# Fitting an antibody to a helix and its neighboring loops

How should a binder cover a surface that mixes positive charges, small hydrophobic groups and exposed backbone? Charges and backbone groups need partners when they lose their water, while hydrophobic groups need a close fit. An antibody Fv faced that problem on a GntR family transcriptional regulator from Micromonosporaceae. All structures and binding effects described here were predicted, not measured.

Target sequence: MDELIKDLLRRIEVGEFQPGSQIPSTQELSDHYDVSVSTIHRAVAKLRGQGVLVGRPGRGVFVAESTRR

Starting antibody: VH: EVQLVQSGAEVKKPGASVKVSCKASGYSFTALAFHWVRQAPGQGLEWIGYIGPRLDFRTYRRKFQGRVTMTADTSTSTVYMELSSLRSEDTAVYYCARPYGDRGGFAYWGQGTLVTVSS VL: DVQVTQSPSSLSASVGDRVTITCRSSQSLQFADGIYRLSWYLHKPGKAPQLLIYEANKLQSGVPDRFSGSGSGTDFTLTISSLQPEDFATYYCQQSQYNPWTFGQGTKVEIK

Here is the predicted structure of the unmutated complex.
């Protein structure tokens, strides 16, 4: 869990997923990290609690938009 | 045990700014975003926005865009909300709040800070 | 923005009454993880809001079991099975599925 979250945060920090962009689907992340869909859901929920990830109308999880100032 | 302790009440004139602090203890400062919510007299709860200290993400409700600034100081475990160009309708109790983990909903609230804007 | 609207705006009740408050979301809160991120709060003047229910139907730690939540999709309900003297307050629903997070307008529960 901790390694998964650290790697997702690193990918966001380096700009692989830009603010306001959609992250890969739960299934795609499950396949990439070789973990269950349930594990991805828990990781996403933690990053939503940090304000890094958000839900938007429709289906998908996005990197939060961040005001420059 | 999670605690959120806010700065004291403020009286301001129209056009001034106010900066309210919220000091967190009993939980990792970067683990969760800090949200700000206000309630004007006779009105309901209104979400203002949040700051996520982990990556310094800031999201403000559109009506406050341009007048609100949220900042975080990791060394003192304190977040701040500054509201500028104050008007009488900004008179309210201002709360900081945090969700609990991945549950959603605000499990932790500061005690509130009354900001009064009057001539 | 996703709006949540409460009904009624106020009600009068006696100790021991069953009280039902509804919350309707302008868009479905359904999500792939099966969780409805709809919360209920109790708020009294001079005090911070208190979380009662999270994820639509889960009771927050330390909250009496006379409080319950139900619903799905766009329609959610808070029920107080037997109103107590300390339950006279204003109640708010809130969605936290979509940014911005939004509160209902509130329901004031007053002593009859």
């Amino acid at each position: 869990m901790d390694e998964l979250i650290k790697d997702l945060l690193r990918r966001i920090e380096v700009g692989e997923f830009q603010p306001g962009s959609q992250i890969p689907s739960t299934q795609e992340l499950s396949d990439h990290y070789d973990v269950s869909v349930s594990t991805i859901h828990r990781a996403v929920a933690k990053l939503r609690g940090q304000g890094v990830l958000v839900g938007r109308p429709g289906r998908g999880v996005f990197v939060a938009e961040s005001t420059r100032r | 045990e999670v605690q959120l302790v806010q700065s004291g009440a403020e009286v301001k004139k129209p056009g001034a700014s106010v900066k309210v602090s919220c000091k967190a203890s009993g939980y990792s400062f970067t683990a969760l975003a800090f949200h700000w919510v206000r309630q004007a007299p006779g009105q309901g709860l209104e979400w203002i926005g949040y700051i996520g200290p982990r990556l310094d993400f800031r999201t403000y409700r559109r009506k406050f865009q341009g007048r609100v600034t949220m900042t975080a100081d990791t060394s003192t475990s304190t977040v701040y909300m500054e509201l500028s160009s104050l008007r009488s309708e900004d008179t309210a109790v201002y709360y900081c709040a945090r969700p609990y983990g991945d549950r959603g909903g605000f499990a932790y609230w500061g005690q509130g800070t009354l900001v009064t804007v009057s001539s | 923005d996703v709006q949540v609207t409460q009904s009624p705006s106020s009600l009068s009740a006696s100790v021991g009454d069953r009280v039902t408050i509804t919350c309707r979301s302008s868009q479905s809160l359904q999500f792939a993880d099966g969780i409805y991120r709809l919360s209920w709060y109790l708020h009294k003047p001079g005090k911070a809001p208190q979380l009662l229910i999270y994820e639509a139907n889960k009771l927050q730690s330390g909250v009496p079991d006379r409080f319950s939540g139900s619903g799905s999709g766009t329609d959610f309900t808070l029920t107080i099975s037997s109103l107590q003297p300390e339950d006279f307050a204003t109640y708010y629903c809130q969605q936290s599925q979509y940014n911005p997070w939004t509160f209902g307008q509130g329901t004031k529960v007053e002593i009859k």

Numbering is sequential along each chain, without an antibody numbering scheme. Antibody residues are labeled heavy or light, and all others belong to the target. Each design was made from and compared with the current lead, initially the starting antibody.

## Isoleucine for light Phe31

Isoleucine in place of light Phe31, in CDR-L1, was predicted to diminish binding. The phenyl ring had rested against target Val61. A smaller, branched side chain may have filled that space poorly, but the variant could not be placed reliably on the target.

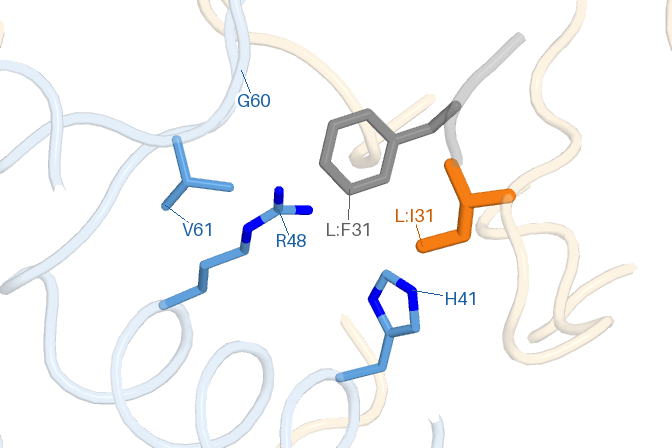
Light Phe31 (gray) and its isoleucine replacement (orange) are shown with target His41, Arg48, Gly60 and Val61 (blue). In every panel, a dashed line is a polar contact in that particular model; the description keeps to bonds found in a majority of the models.

## Methionine for heavy Asp102

Methionine in place of heavy Asp102 was computed to be highly unfavorable. This CDR-H3 aspartate had lain against Ala45, on a positively charged helix that plausibly suited a carboxylate. The new complex was too uncertain to reveal methionine's contacts.

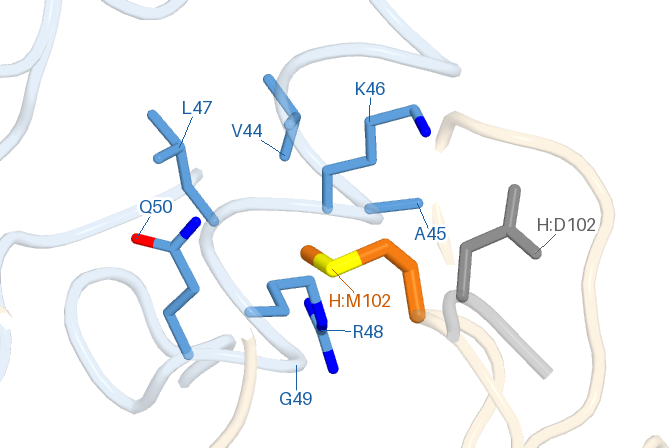
Methionine replaces heavy Asp102, overlaid on the earlier pose with target residues Val44 through Gly49 and Gln50.

## Isoleucine for heavy Phe57

With isoleucine in place of heavy Phe57, the design was superior by the score and became the current lead. The CDR-H2 ring had touched Val52, Val63, Ala64 and Ser66. Isoleucine kept only Ser66, while heavy Arg54 gained contact with Gln50. Less bulk may have let the loop settle better, though the contacts offered no clear explanation.

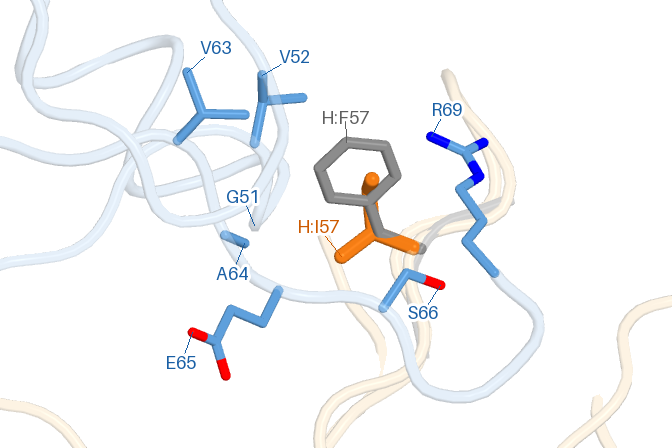
Isoleucine replaces heavy Phe57, shown with target Val52, Val63, Ala64 and Ser66.

## Asparagine for heavy Ala31

Asparagine in place of heavy Ala31 left predicted binding about the same and was not kept. Both side chains merely grazed Gly49 and Gln50 from CDR-H1. Elsewhere, heavy Tyr60 gained a hydrogen bond to the Arg69 backbone as heavy Gln65 lost its bond to Thr67.

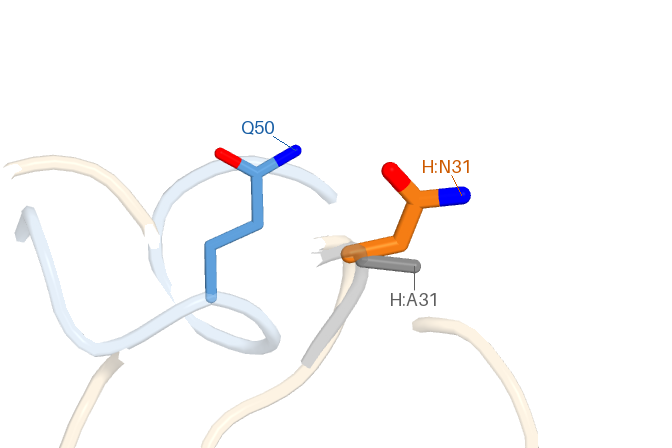
Asparagine replaces heavy Ala31 beside target Gln50.

## Arginine for light Tyr98

Arginine in place of light Tyr98 was predicted to diminish binding sharply. The CDR-L3 tyrosine had covered Gly55, Arg56 and Pro57. No dependable arrangement emerged for the variant, so lost ring packing and repulsion from Arg56 remained only possible causes.

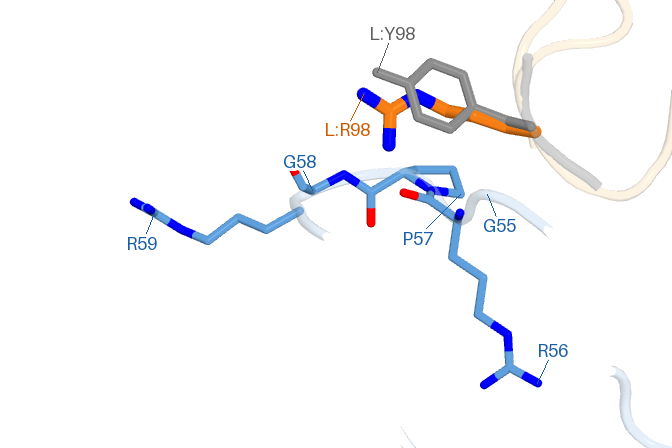
Arginine replaces light Tyr98, overlaid on the earlier pose with target Gly55, Arg56 and Pro57.

## Leucines for heavy Gly104 and light Arg37

Leucine in place of both heavy Gly104 and light Arg37 was predicted to boost binding greatly, and both edits were carried forward. The CDR-H3 glycine had made no consistent contact, whereas heavy Leu104 nestled against Ala45 and Arg48. In CDR-L1, light Leu37 only brushed Arg48, but the edit removed a positive charge beside it.

Added hydrophobic packing and reduced repulsion could each have helped, and their shares could not be separated. Among other shifts, light Phe31 traded Val61 for His41, and heavy Ile57 reached Val52 and Ala64.

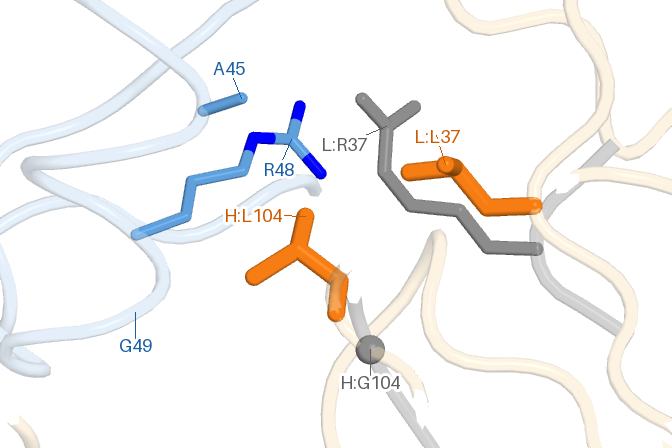
Leucines replace heavy Gly104 and light Arg37, shown with target Ala45, Arg48 and Gly49.

## Glutamine for heavy Arg54

Glutamine in place of heavy Arg54 was computed to be roughly neutral, so arginine stayed. The CDR-H2 arginine had skimmed Leu9, Glu13 and Gln50. Glutamine sat more snugly against Leu9 and Gln50, without evident benefit.

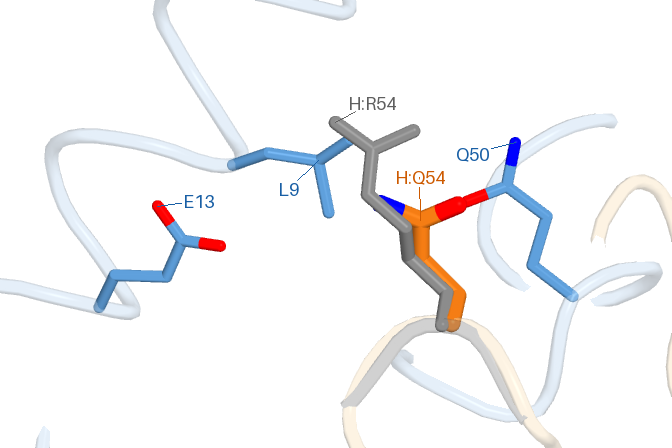
Glutamine replaces heavy Arg54 near target Leu9, Glu13 and Gln50.

## Threonine for light Ile35, alanine for light Leu37

Threonine in place of light Ile35, with alanine in place of light Leu37, was far inferior by the score. In CDR-L1, threonine exchanged isoleucine's faint contact with Arg42 for packing and a hydrogen bond with His41, while alanine fell short of Arg48. Light Phe31 also lost Val44, and heavy-chain contacts with Ser66 and Thr67 were lost. These losses may have outweighed the gains, but neither edit could be singled out.

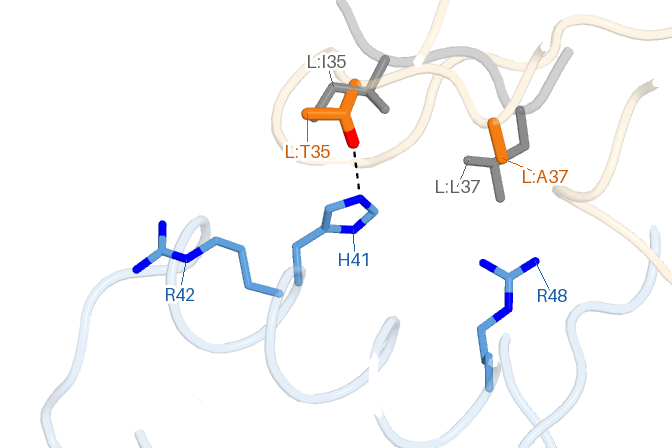
Threonine and alanine replace light Ile35 and light Leu37, shown with target His41, Arg42 and Arg48.

## Valine for heavy Ala31, tyrosine for light Phe31

Combining valine in place of heavy Ala31 with tyrosine in place of light Phe31 was computed to be strongly unfavorable. Valine, like alanine, scarcely reached Gln50. Tyrosine kept the ring's contacts with His41, Val44 and Arg48 and hydrogen-bonded to the His41 backbone, but lost Ala45. Its hydroxyl may have disturbed the fit, although valine could also have contributed.

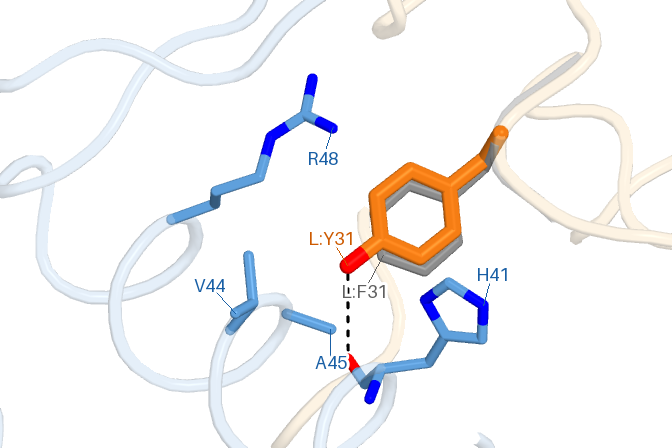
Tyrosine replaces light Phe31 alongside target His41, Val44, Ala45 and Arg48.

## Lysine for light Gln97

Lysine in place of light Gln97 was predicted to diminish binding severely. This CDR-L3 glutamine had hydrogen-bonded to Arg48 through both backbone and side chain, and lysine kept only the backbone bond. An amide can accept a hydrogen bond from arginine, whereas lysine offers a like charge, which probably contributed to the penalty.

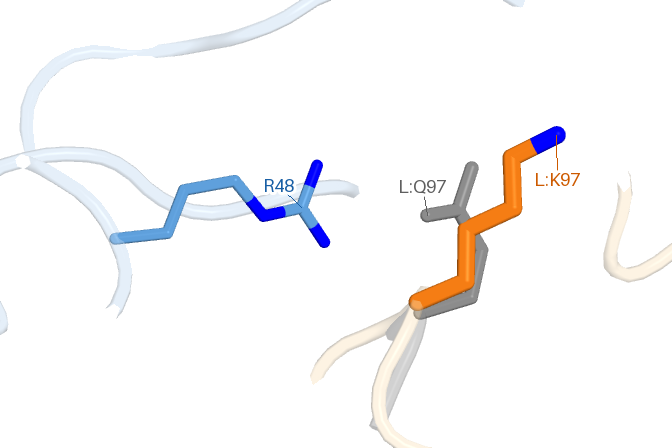
Lysine replaces light Gln97 beside target Arg48.

## Tyrosine for heavy Phe34, arginine for light Asn99

By the score, tyrosine in place of heavy Phe34 plus arginine in place of light Asn99 was greatly inferior. Neither ring at heavy position 34 engaged the target consistently. In CDR-L3, arginine retained contact with Val54 but lost asparagine's backbone pairing with Gly55, and heavy Ile57 slipped away from Val52 and Ser66. Either edit might have unsettled the loops.

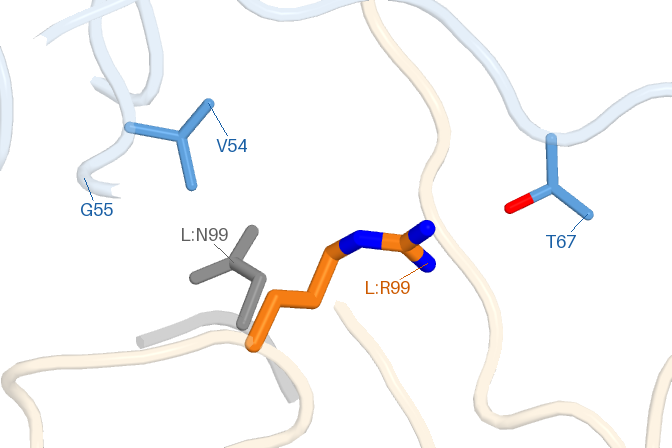
Arginine replaces light Asn99, shown with target Val54, Gly55 and Thr67.

## Tyrosine for light Gln97

Tyrosine in place of light Gln97 was computed to be unfavorable. It preserved the backbone bond to Arg48, leaned against Arg48 and Gly55, and added backbone pairing with Gly55. Like lysine, however, it gave up the side-chain hydrogen bond to Arg48, suggesting that extra packing could not replace the amide.

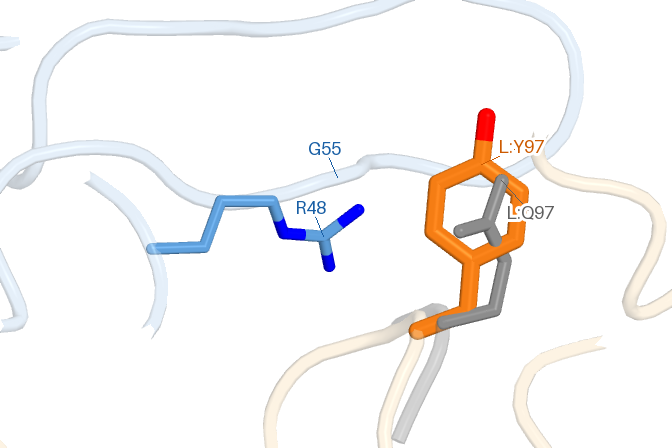
Tyrosine replaces light Gln97 near target Arg48 and Gly55.

## Leucine for heavy Thr59

Leucine in place of heavy Thr59 was predicted to boost binding and joined the current lead. The CDR-H2 threonine had grazed Glu65, and leucine lightly touched Val54, Ala64 and Thr67 as well. The benefit may have come through the framework: the heavy Tyr60 backbone hydrogen-bonded to Thr67, while heavy Gln65 met Thr67 and bonded to the Arg68 backbone. Heavy Ile57, meanwhile, lost its close packing.

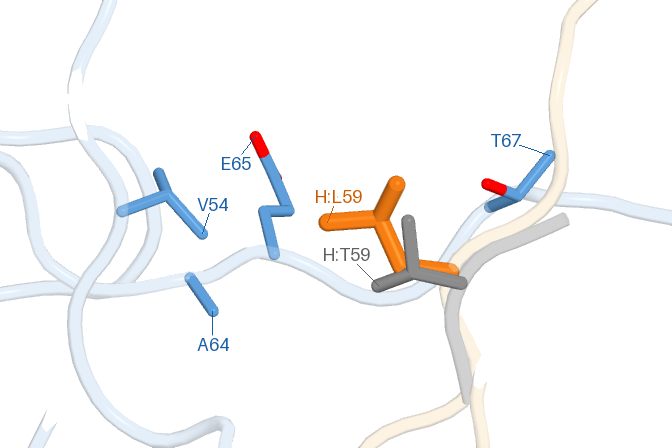
Leucine replaces heavy Thr59, shown with target Val54, Ala64, Glu65 and Thr67.

## Proline for light Leu37

Proline in place of light Leu37 gave a design that was inferior by the score. Leucine's slight contact with Arg48 vanished, as it had with alanine, and a new backbone bond from light Ser96 to Arg48 apparently did not compensate. Proline's rigid backbone may also have strained CDR-L1.

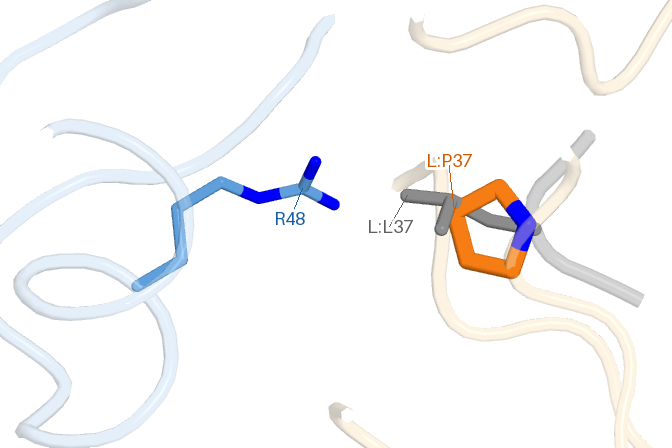
Proline replaces light Leu37, shown with target Arg48.

## Threonine for light Phe31

Threonine in place of light Phe31 was computed to be very unfavorable. The ring had spanned His41, Val44, Ala45 and Arg48, whereas threonine only just reached His41. Heavy Asp102 and light Glu55 gained salt bridges to Arg42, but covering the helix appeared to matter more.

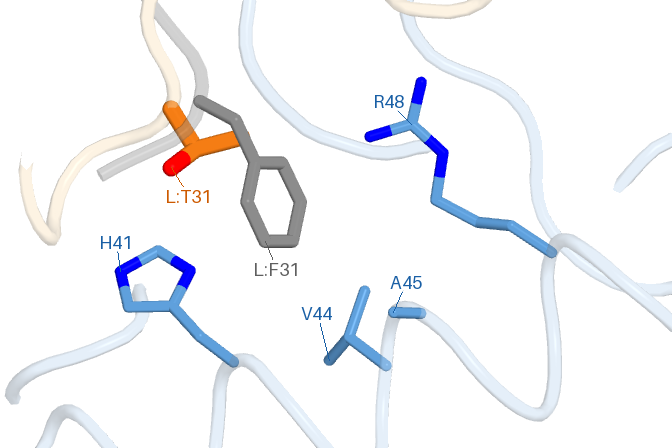
Threonine replaces light Phe31 alongside target His41, Val44, Ala45 and Arg48.

## Valine for heavy Ile57, serine for light Ala32

Together, valine in place of heavy Ile57 and serine in place of light Ala32 were predicted to diminish binding. Valine rested on Ser66, where isoleucine had skimmed Gly51, Ala64 and Ser66. Serine kept alanine's contact with His41. Heavy Gln65 lost its bond to the Arg68 backbone, but the contacts at the edited sites did not explain the decline.

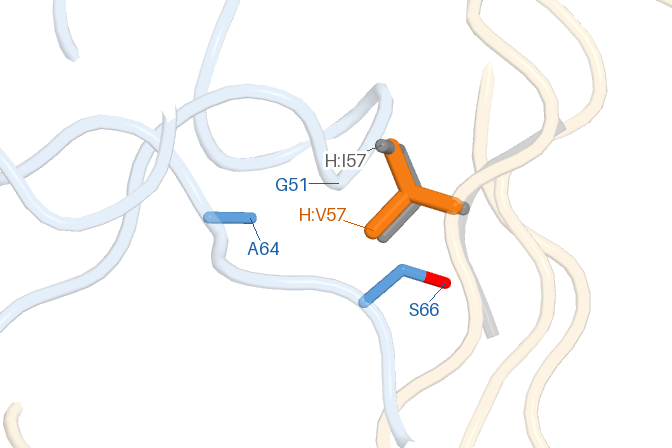
Valine replaces heavy Ile57 near target Gly51, Ala64 and Ser66.

## Asparagine for heavy Leu32

Asparagine in place of heavy Leu32 was computed to be favorable and was kept. It preserved this CDR-H1 position's packing against Gly49 and added a hydrogen bond to that residue's backbone. Glycine leaves its backbone accessible, which likely suited an amide better than a purely hydrophobic side chain.

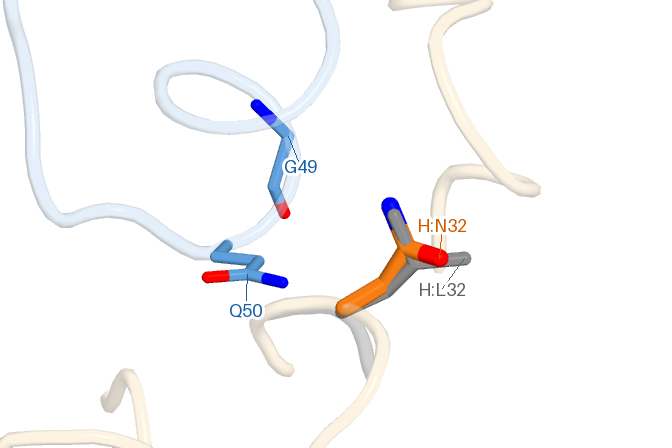
Asparagine replaces heavy Leu32 beside target Gly49 and Gln50.

## The resulting antibody

That design was the best overall, far superior to the start by the score. It carried heavy Asn32, heavy Ile57, heavy Leu59, heavy Leu104 and light Leu37, and its interface was modelled with confidence.

Final antibody: VH: EVQLVQSGAEVKKPGASVKVSCKASGYSFTANAFHWVRQAPGQGLEWIGYIGPRLDIRLYRRKFQGRVTMTADTSTSTVYMELSSLRSEDTAVYYCARPYGDRLGFAYWGQGTLVTVSS VL: DVQVTQSPSSLSASVGDRVTITCRSSQSLQFADGIYLLSWYLHKPGKAPQLLIYEANKLQSGVPDRFSGSGSGTDFTLTISSLQPEDFATYYCQQSQYNPWTFGQGTKVEIK

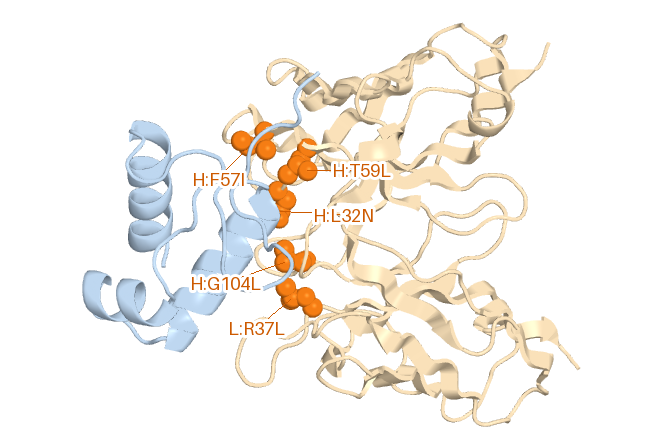
The whole complex shows the target in pale blue and the antibody in pale orange, with side chains that differ from the start as orange spheres.

## What this target wants from a binder

On the helix around Arg48, the predictions favored hydrophobic cover with well-placed polar partners. Light Phe31 spanned the helix, light Gln97 offered Arg48 an amide, and heavy Leu104 and light Leu37 were favored as a pair. Heavy Asp102 and light Glu55 supplied negative charge to Arg42.

Along the target's loops, the predictions favored an amide at heavy position 32 for the Gly49 backbone and an aromatic ring at light position 98 against Arg56 and Pro57. Aliphatic side chains suited heavy positions 57 and 59. Backbone pairing joined heavy Ala33 to Gly49, light Asn99 to Gly55, and heavy Arg58 to Thr67.

The predictions argued against adding positive charge to CDR-L3, shrinking light Phe31, or replacing heavy Asp102 with a hydrophobic residue. They also suggested that a new hydrogen bond or salt bridge was a poor trade when it cost packing on the helix.